The site on this target, a stress responsive protein from Bacteroidota (possibly one domain of it), posed a problem of mixed chemistry. A nanobody had to cover a largely helical surface rich in alanine, valine, leucine and proline while accommodating nearby charges of both signs.

Target sequence: MVKHIVMFKLKAEAKNDAPARAKKELESMVGVAPSLRSMEVGIDFAHDNPSADLVLTSTFDDREGLAAYAVHPVHLAFLEWFKPLITIRSVVDYEY

Starting nanobody: QVQLVESGGGLVQAGGSLKVSCAASGRISDFYALAWFRQAPGKEREFVSGIFRDGKLDYADSVKGRFTISRDNTKNTVSLQMDSLKPEDTAVYYCAAFKKTGPTDDPLNYKTYWGQGTQVTVSS

Predicted structure:
Amino acid sequence: MVKHIVMFKLKAEAKNDAPARAKKELESMVGVAPSLRSMEVGIDFAHDNPSADLVLTSTFDDREGLAAYAVHPVHLAFLEWFKPLITIRSVVDYEY
Amino acid sequence: QVQLVESGGGLVQAGGSLKVSCAASGRISDFYALAWFRQAPGKEREFVSGIFRDGKLDYADSVKGRFTISRDNTKNTVSLQMDSLKPEDTAVYYCAAFKKTGPTDDPLNYKTYWGQGTQVTVSS
């Protein structure tokens, strides 16, 4: 199994509304992107200095499944909207 | 810089067939992938089918066995043959093209291009 975790900081003007839309769109990719086994998006409530704005946690059978998801059209279309809103993106991928 | 133009939409009876096509201004063999999305009134845009540069095909579960995606690199077109149409297939169908813009496979190094859409209406 592979886990893909991404934390995002967003532009100030996007912090109030974009996380909710991103959560809805990302979680709806389950059953659409064939290799995506699960997707959970958490929205930060603390708003402290070290805080990011949202985090996704996703699972795949293997590294090939993660690679296929990353560049699947449904994911790339989402990123066309989301990419210009990102200020910092941090990624951890691991096997379990 | 890339323009995509859909055509072939229209009104069709349930159980009928329709083919939509998308003409690209550039060489379609240069794209990582080409896809069809659709959006019904009051719904979010959804993925329908994709064709990758390596020839791999992908279909949403709701259209598998009824829809067939194809491309013609000579004519720079991608097409969607839609058979056994149902009223729930009524939507604006959008052509999309995906181009890698950076040296890595990072999804942030991809650019999406959209057509204007073509209306498909399926009557019962």
């Amino acid at each position: 199994m592979v886990k893909h975790i991404v934390m995002f900081k967003l532009k100030a003007e996007a912090k109030n509304d974009a996380p909710a839309r991103a959560k809805k769109e990302l979680e709806s990719m389950v059953g659409v992107a064939p290799s995506l086994r699960s997707m959970e998006v958490g929205i930060d409530f603390a708003h402290d200095n070290p805080s990011a704005d949202l985090v996704l946690t996703s699972t795949f059978d293997d590294r090939e499944g993660l690679a296929a998801y990353a560049v699947h059209p449904v994911h790339l279309a989402f990123l066309e909207w989301f990419k210009p809103l990102i200020t910092i993106r941090s990624v951890v991928d691991y096997e379990y | 810089q890339v323009q995509l133009v859909e055509s072939g939409g229209g009104l069709v009876q349930a159980g009928g067939s329709l083919k939509v096509s998308c003409a690209a201004s550039g060489r379609i063999s240069d794209f990582y992938a080409l896809a069809w999305f659709r959006q019904a009134p009051g719904k979010e845009r959804e993925f329908v089918s994709g064709i990758f540069r390596d020839g791999k095909l992908d279909y949403a579960d709701s259209v598998k066995g009824r829809f067939t995606i194809s491309r013609d690199n000579t004519k720079n077109t991608v097409s969607l043959q839609m058979d056994s149409l149902k009223p729930e297939d009524t939507a604006v169908y959008y052509c999309a093209a995906f181009k890698k813009t950076g040296p890595t496979d990072d999804p942030l190094n991809y650019k999406t291009y959209w057509g204007q859409g073509t209306q498909v209406t399926v009557s019962s």

All complexes were computed, and effects on binding were inferred from their modelled interfaces rather than measured. Residues are numbered sequentially along each chain, not by an antibody scheme.

In the starting model, the nanobody's binding loops (CDR1, CDR2 and CDR3) and several framework residues met the target mainly between A70 and K83. Each round introduced binder substitutions into the parent sequence, meaning the best design up to that point, and was compared with it.

## Round 1: CDR2

K56R, L57T and D58M were introduced together. Binder K56 and L57 had no consistent contact with the target, whereas D58 lay against target P34 and hydrogen-bonded to H72.

The combination was predicted to be advantageous and became the parent sequence. M58 rested on target H72 and P73, R56 and T57 made no lasting contact, and binder F52 lost its contact with P73. Methionine's flexible, nonpolar chain may have suited the two target rings, but its contribution was not isolated.

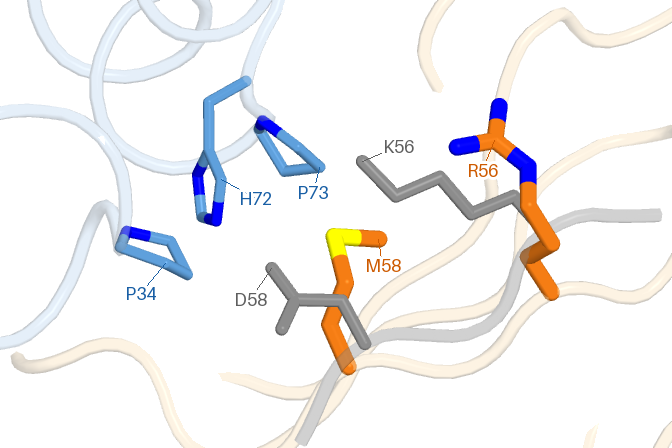
Binder D58M and K56R with target P34, H72 and P73, with old side chains in gray, new ones in orange and target residues in blue. Each close-up shows one of several predicted models, with close polar atoms joined by dashes; the text counts only contacts that most of the models share.

## Round 2: CDR1 and CDR3

Y32R and A33R in CDR1 accompanied F98L in CDR3. Binder Y32 had hydrogen-bonded to the backbone of target V71 and contacted V71 and L76. Binder A33 grazed target P73, and F98 covered P73, L76 and A77.

The prediction was severely damaging, with no reliable binding arrangement. Removing two aromatic rings while bringing positive charges to a nonpolar patch was a plausible cause.

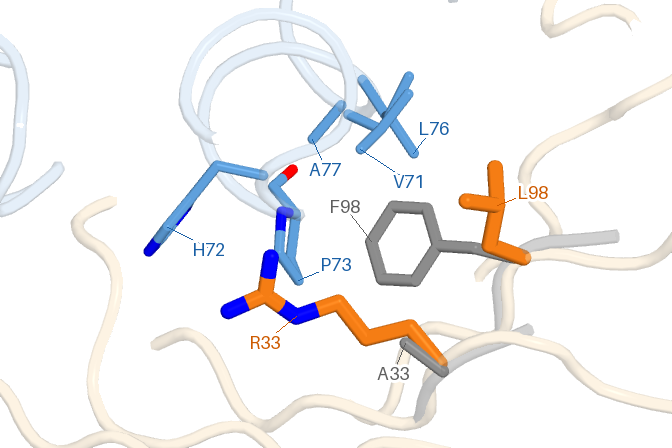
Binder A33R and F98L, overlaid on the parent pose, with target V71, H72, P73, L76 and A77.

## Round 3: positions 32, 98 and 105

Y32G and F98V changed the same two aromatic residues, which faced target V71, P73, L76 and A77. D105L replaced a CDR3 aspartate that only brushed target V71.

This set was predicted to be highly damaging, and the binder could not be placed with confidence. No charge had been added, suggesting that lost side-chain bulk mattered, although D105L could also have contributed.

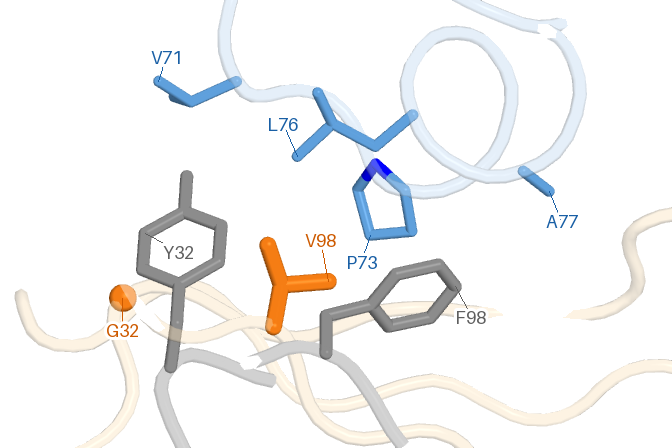
Binder F98V and Y32G with target V71, P73, L76 and A77.

## Round 4: position 35

A35I changed a CDR1 alanine that lightly touched target P73.

On its own, this substitution was predicted to be severely damaging and left the binding mode unresolved. Isoleucine was chemically compatible with proline, so size was the likelier problem: its branched chain may have crowded P73 or neighboring binder residues.

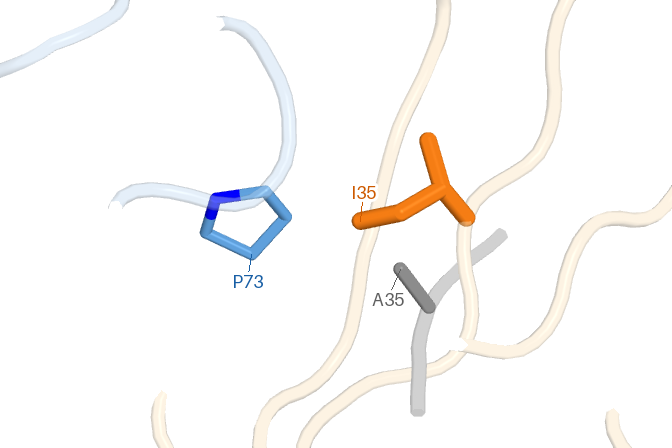
Binder A35I with target P73.

## Round 5: position 108

L108D altered a CDR3 leucine that lay against target L79, K83 and R89 and whose backbone hydrogen-bonded to K83.

The substitution was predicted to be advantageous and was carried into the parent sequence. D108 gave up the leucine's contacts and formed a salt bridge with target K83, so a complementary charge probably suited this basic edge of the site.

Other contacts also shifted. Binder E44 switched its salt bridge from target K24 to R21, and F52 regained P73. Binder F37 lost target V74, and F47 lost P73.

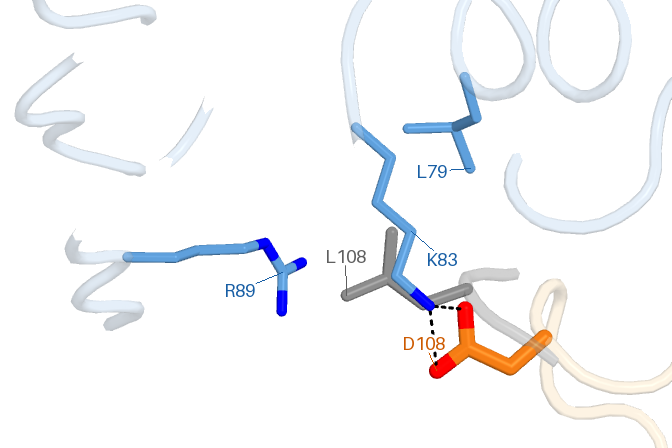
Binder L108D with target L79, K83 and R89.

## Round 6: CDR2 and CDR3

M58D restored the original CDR2 residue, alongside T104S and Y110F in CDR3. Binder M58 had contacted target H72 and P73, T104 had no regular partner, and Y110 lay against V71 and L76.

The changes were predicted to be tolerated, offering no clear gain, and the parent sequence was kept. D58 recovered its contact with target P34 and its hydrogen bond to H72, S104 remained unengaged, and F110 kept the tyrosine's partners. Binder E44 gained contact with target E25, and F47 with P73. Position 58 apparently accepted either polar or nonpolar contact, which cautioned against crediting methionine alone for round 1.

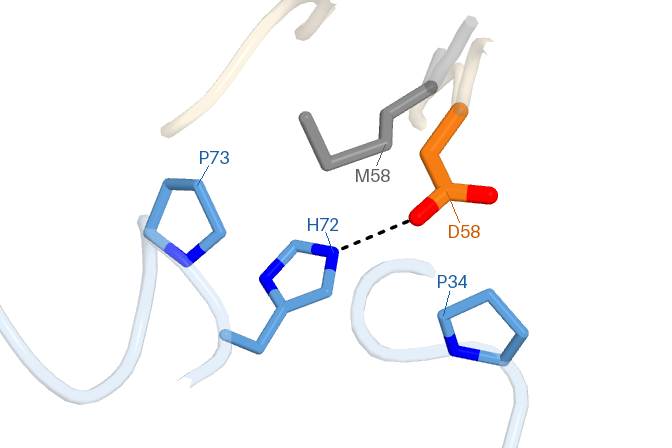
Binder M58D with target P34, H72 and P73.

## Round 7: position 110

Y110F was tested alone, removing the hydroxyl from the binder ring that contacted target V71 and L76.

The predicted effect was neutral, and the substitution was not adopted. F110 touched the same residues, indicating that the hydroxyl probably added little to this nonpolar contact.

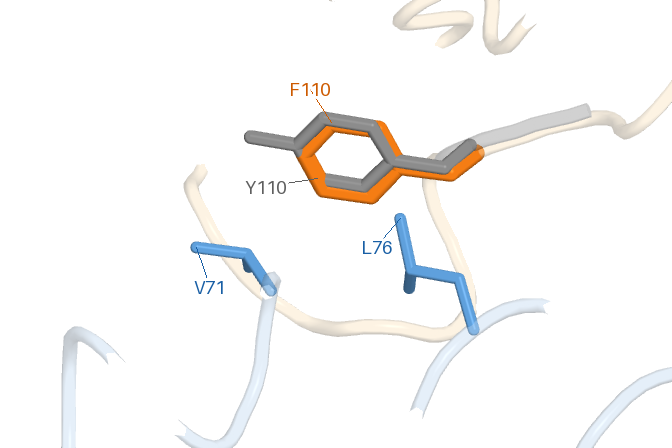
Binder Y110F with target V71 and L76.

## Round 8: positions 98, 110 and 112

F98V, Y110E and T112K all fell in CDR3. In the parent sequence, F98 contacted target P73 and L76, Y110 contacted V71 and L76, and T112 rested against E80.

Together they were predicted to be strongly damaging, and no dependable pose emerged. Lysine could in principle have paired with target E80, but any benefit was probably outweighed by removing both rings from L76 and placing a carboxylate near it.

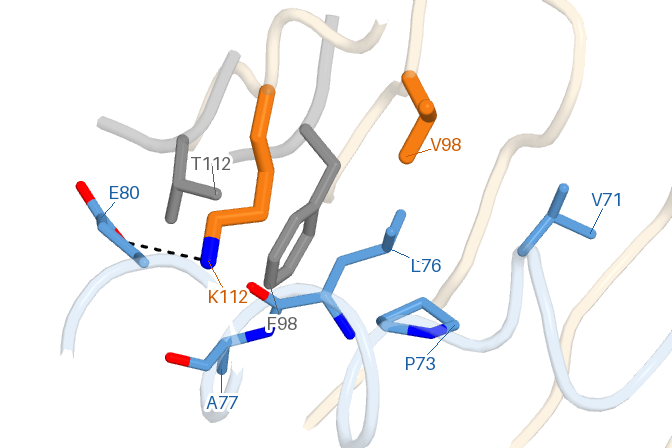
Binder T112K and F98V with target V71, P73, L76, A77 and E80.

## Round 9: positions 98, 107 and 112

F98L, P107M and T112R were combined. Binder F98 had covered target P73 and L76, P107 had sat against A70 and L79, and T112 had touched E80.

A severely damaging effect was predicted, without a credible bound structure. Leucine may have been a poor replacement for the flat phenyl ring, and losing proline may have loosened CDR3. Neither effect could be separated from that of the arginine.

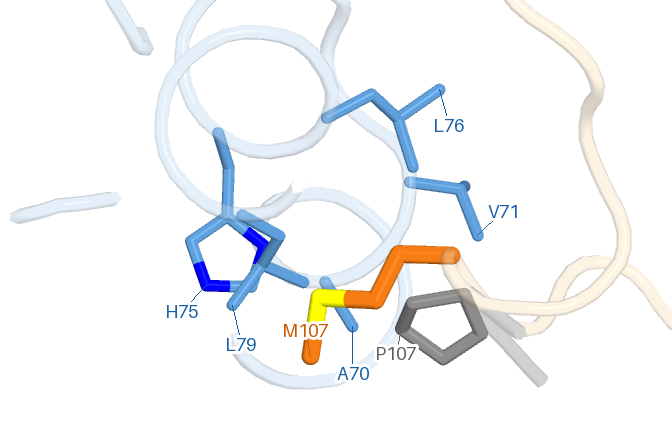
Binder P107M, overlaid on the parent pose, with target A70, V71, H75, L76 and L79.

## Round 10: position 58

M58R replaced the CDR2 methionine lying against target H72 and P73.

This single change was predicted to be highly damaging and left the binder's placement uncertain. Because both methionine and aspartate had been accommodated, charge in general was unlikely to be the problem. Arginine's length, or its positive charge beside target H72, was a more probable cause.

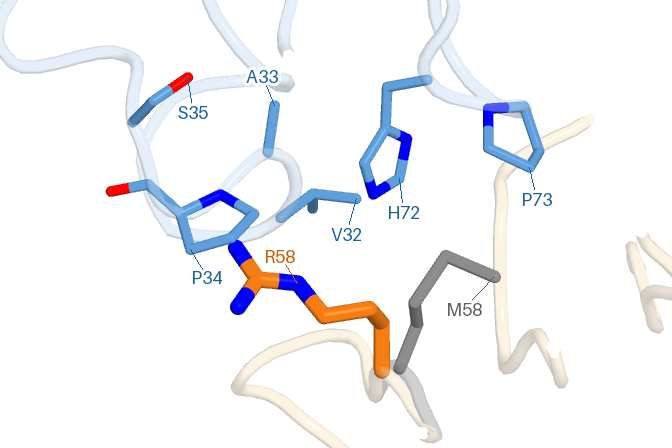
Binder M58R, overlaid on the parent pose, with target V32, A33, P34, S35, H72 and P73.

## Round 11: positions 33, 105 and 108

A33K was combined with D105L and D108E. Binder A33 and D105 had only grazed target P73 and V71, respectively, while D108 formed the salt bridge with K83.

The variant yielded no trustworthy complex, and the substitutions were predicted to be severely damaging. Glutamate preserved the charge at position 108, so suspicion fell more on a lysine near target P73 or an altered CDR3 shape. The parent's contacts did not settle the cause.

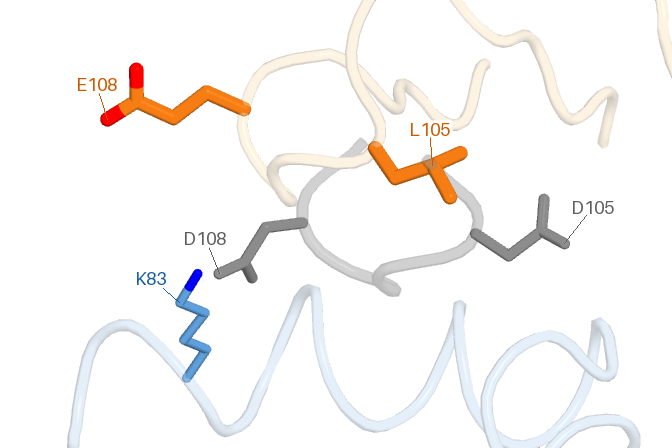
Binder D105L and D108E, overlaid on the parent pose, with target K83.

## Round 12: CDR1 and CDR3

Y32K, F98L and D105V came next. Binder Y32 had contacted target V71 and hydrogen-bonded to its backbone, F98 had covered P73 and L76, and D105 had skimmed V71.

Modelling indicated a strongly damaging effect, with no well-defined pose. As in rounds 2 and 3, the joint loss of the aromatic rings offered a likely explanation.

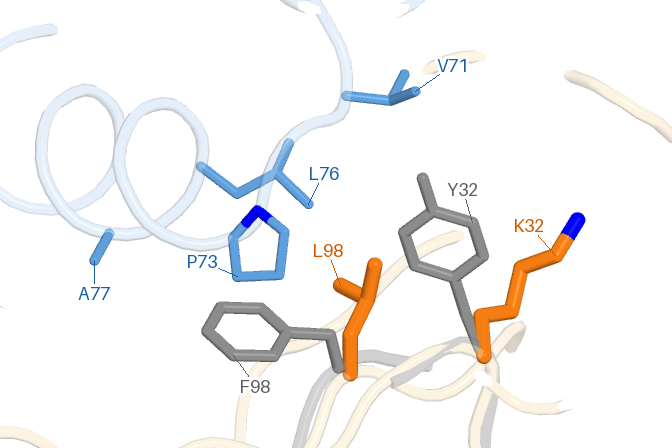
Binder F98L and Y32K, overlaid on the parent pose, with target V71, P73, L76 and A77.

## Round 13: positions 98, 105 and 112

F98S, D105L and T112L changed CDR3. The original residues had contacted target P73 and L76 (F98), V71 marginally (D105) and E80 (T112).

The set was predicted to be severely damaging, although a complex could still be modelled. S98 scarcely reached target L76, L105 met A67, and L112 spread across L76, A77 and E80. Binder A33 settled against target P73, but the Y32 hydrogen bond, the F52 contact with P73 and a contact between binder D61 and target G31 disappeared. The added leucines apparently could not compensate for the losses around P73 and V71.

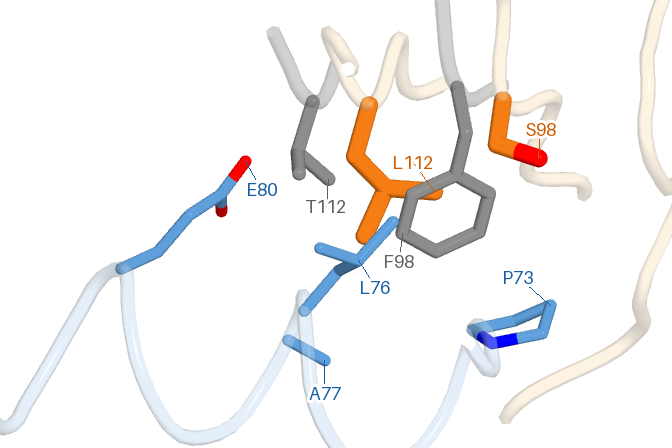
Binder T112L and F98S with target P73, L76, A77 and E80.

## Round 14: positions 52, 107 and 110

F52D in CDR2 accompanied P107S and Y110M in CDR3. Binder F52 had rested on target P73, P107 on A70 and L79, and Y110 on V71 and L76.

These substitutions were predicted to be highly damaging. D52 had no stable partner, S107 only brushed target A70, L76 and L79, and M110 retained L76 but not V71. Binder W114 gained contact with target E80, while Y32 lost its hydrogen bond. Thinner nonpolar coverage probably explained the decline, even with F98 intact.

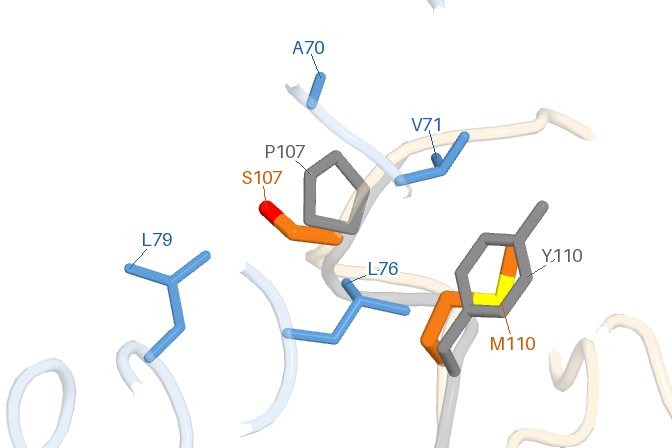
Binder P107S and Y110M with target A70, V71, L76 and L79.

## Round 15: CDR1 and CDR3

Y32D, F98M and D105Y were introduced. Binder Y32 had hydrogen-bonded to the target V71 backbone, F98 had contacted P73 and L76, and D105 had been at the fringe of V71.

The predicted outcome was severely damaging, and the model found no convincing placement. Neither a flexible methionine nor a new ring at position 105 appeared able to replace the original aromatic pair.

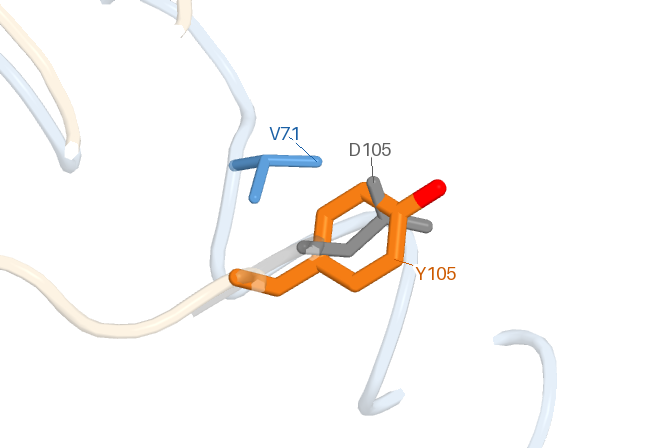
Binder D105Y, overlaid on the parent pose, with target V71.

## Round 16: positions 59, 107 and 108

Y59K in CDR2 was combined with P107R and D108W. Binder Y59 had lightly touched target G31, P107 had contacted A70 and L79, and D108 had paired with K83.

All three together were predicted to be tolerated, and the parent sequence remained in place. K59 grazed target V32, and binder D61 gained a backbone-to-backbone hydrogen bond with target G31. R107 lay along target A70, H75 and L79, though near the like-charged R89, while W108 covered L79, K83 and R89. Broader packing may have offset the lost salt bridge, suggesting that neither it nor the proline was indispensable.

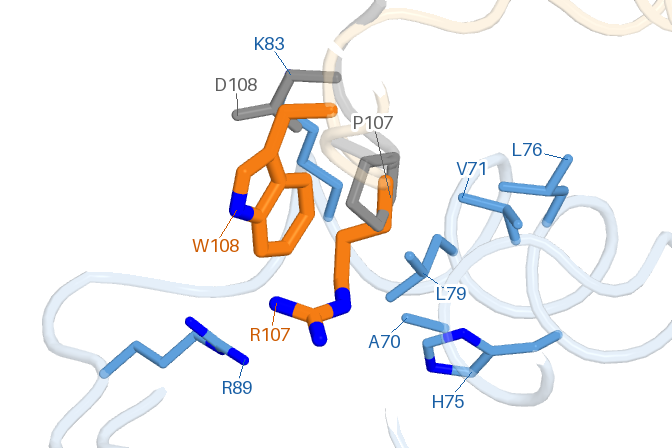
Binder P107R and D108W with target A70, V71, H75, L76, L79, K83 and R89.

## Round 17: positions 32, 98 and 110

Y32K, F98I and Y110E replaced three aromatic binder residues. Y32 had engaged target V71 and its backbone, F98 had covered P73 and L76, and Y110 had spanned V71 and L76.

A strongly damaging result was predicted, with no reliable complex. Placing charged groups against valine and leucine, where rings had been, probably made that surface costly to bury.

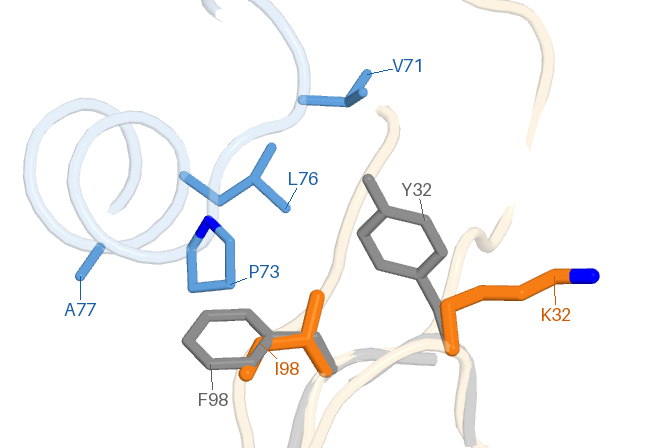
Binder Y32K and F98I, overlaid on the parent pose, with target V71, P73, L76 and A77.

## The best design and the site's preferences

The best design came from round 5 and carried K56R, L57T, D58M and L108D. It was predicted to improve on the starting nanobody, and its interface was modelled with moderate confidence.

Final nanobody: QVQLVESGGGLVQAGGSLKVSCAASGRISDFYALAWFRQAPGKEREFVSGIFRDGRTMYADSVKGRFTISRDNTKNTVSLQMDSLKPEDTAVYYCAAFKKTGPTDDPDNYKTYWGQGTQVTVSS

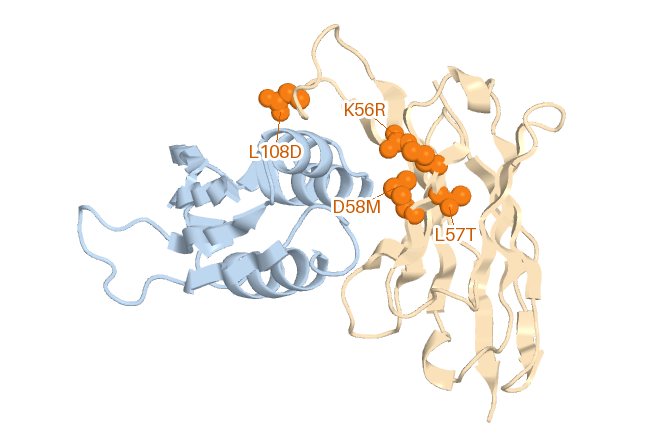
The whole final complex, with the target in pale blue, the binder in pale orange and side chains differing from the start as orange spheres.

The predictions favored aromatic coverage of target V71, P73 and L76 by binder Y32, F52, F98 and Y110, with Y32 also hydrogen-bonding to the V71 backbone. Phenylalanine served equally well at position 110. Every variant lacking F98 fared much worse, but neither it, Y32 nor F52 was changed alone. Framework residues extended the cover, with F47 on target V32, H72 and V74, and F37 and W114 on A77.

At the margins, the models favored aspartate at binder position 108 opposite target K83, although tryptophan was tolerated alongside other changes. Binder E44 paired with target R21, P107 covered A70 and L79, and T112 and W114 met E80. Near target H72 and P73, the predictions favored a small residue at binder position 35 and accepted methionine or aspartate at 58. The choices to avoid were isoleucine at 35, arginine at 58, and combinations that replaced the central aromatic rings with smaller or charged side chains.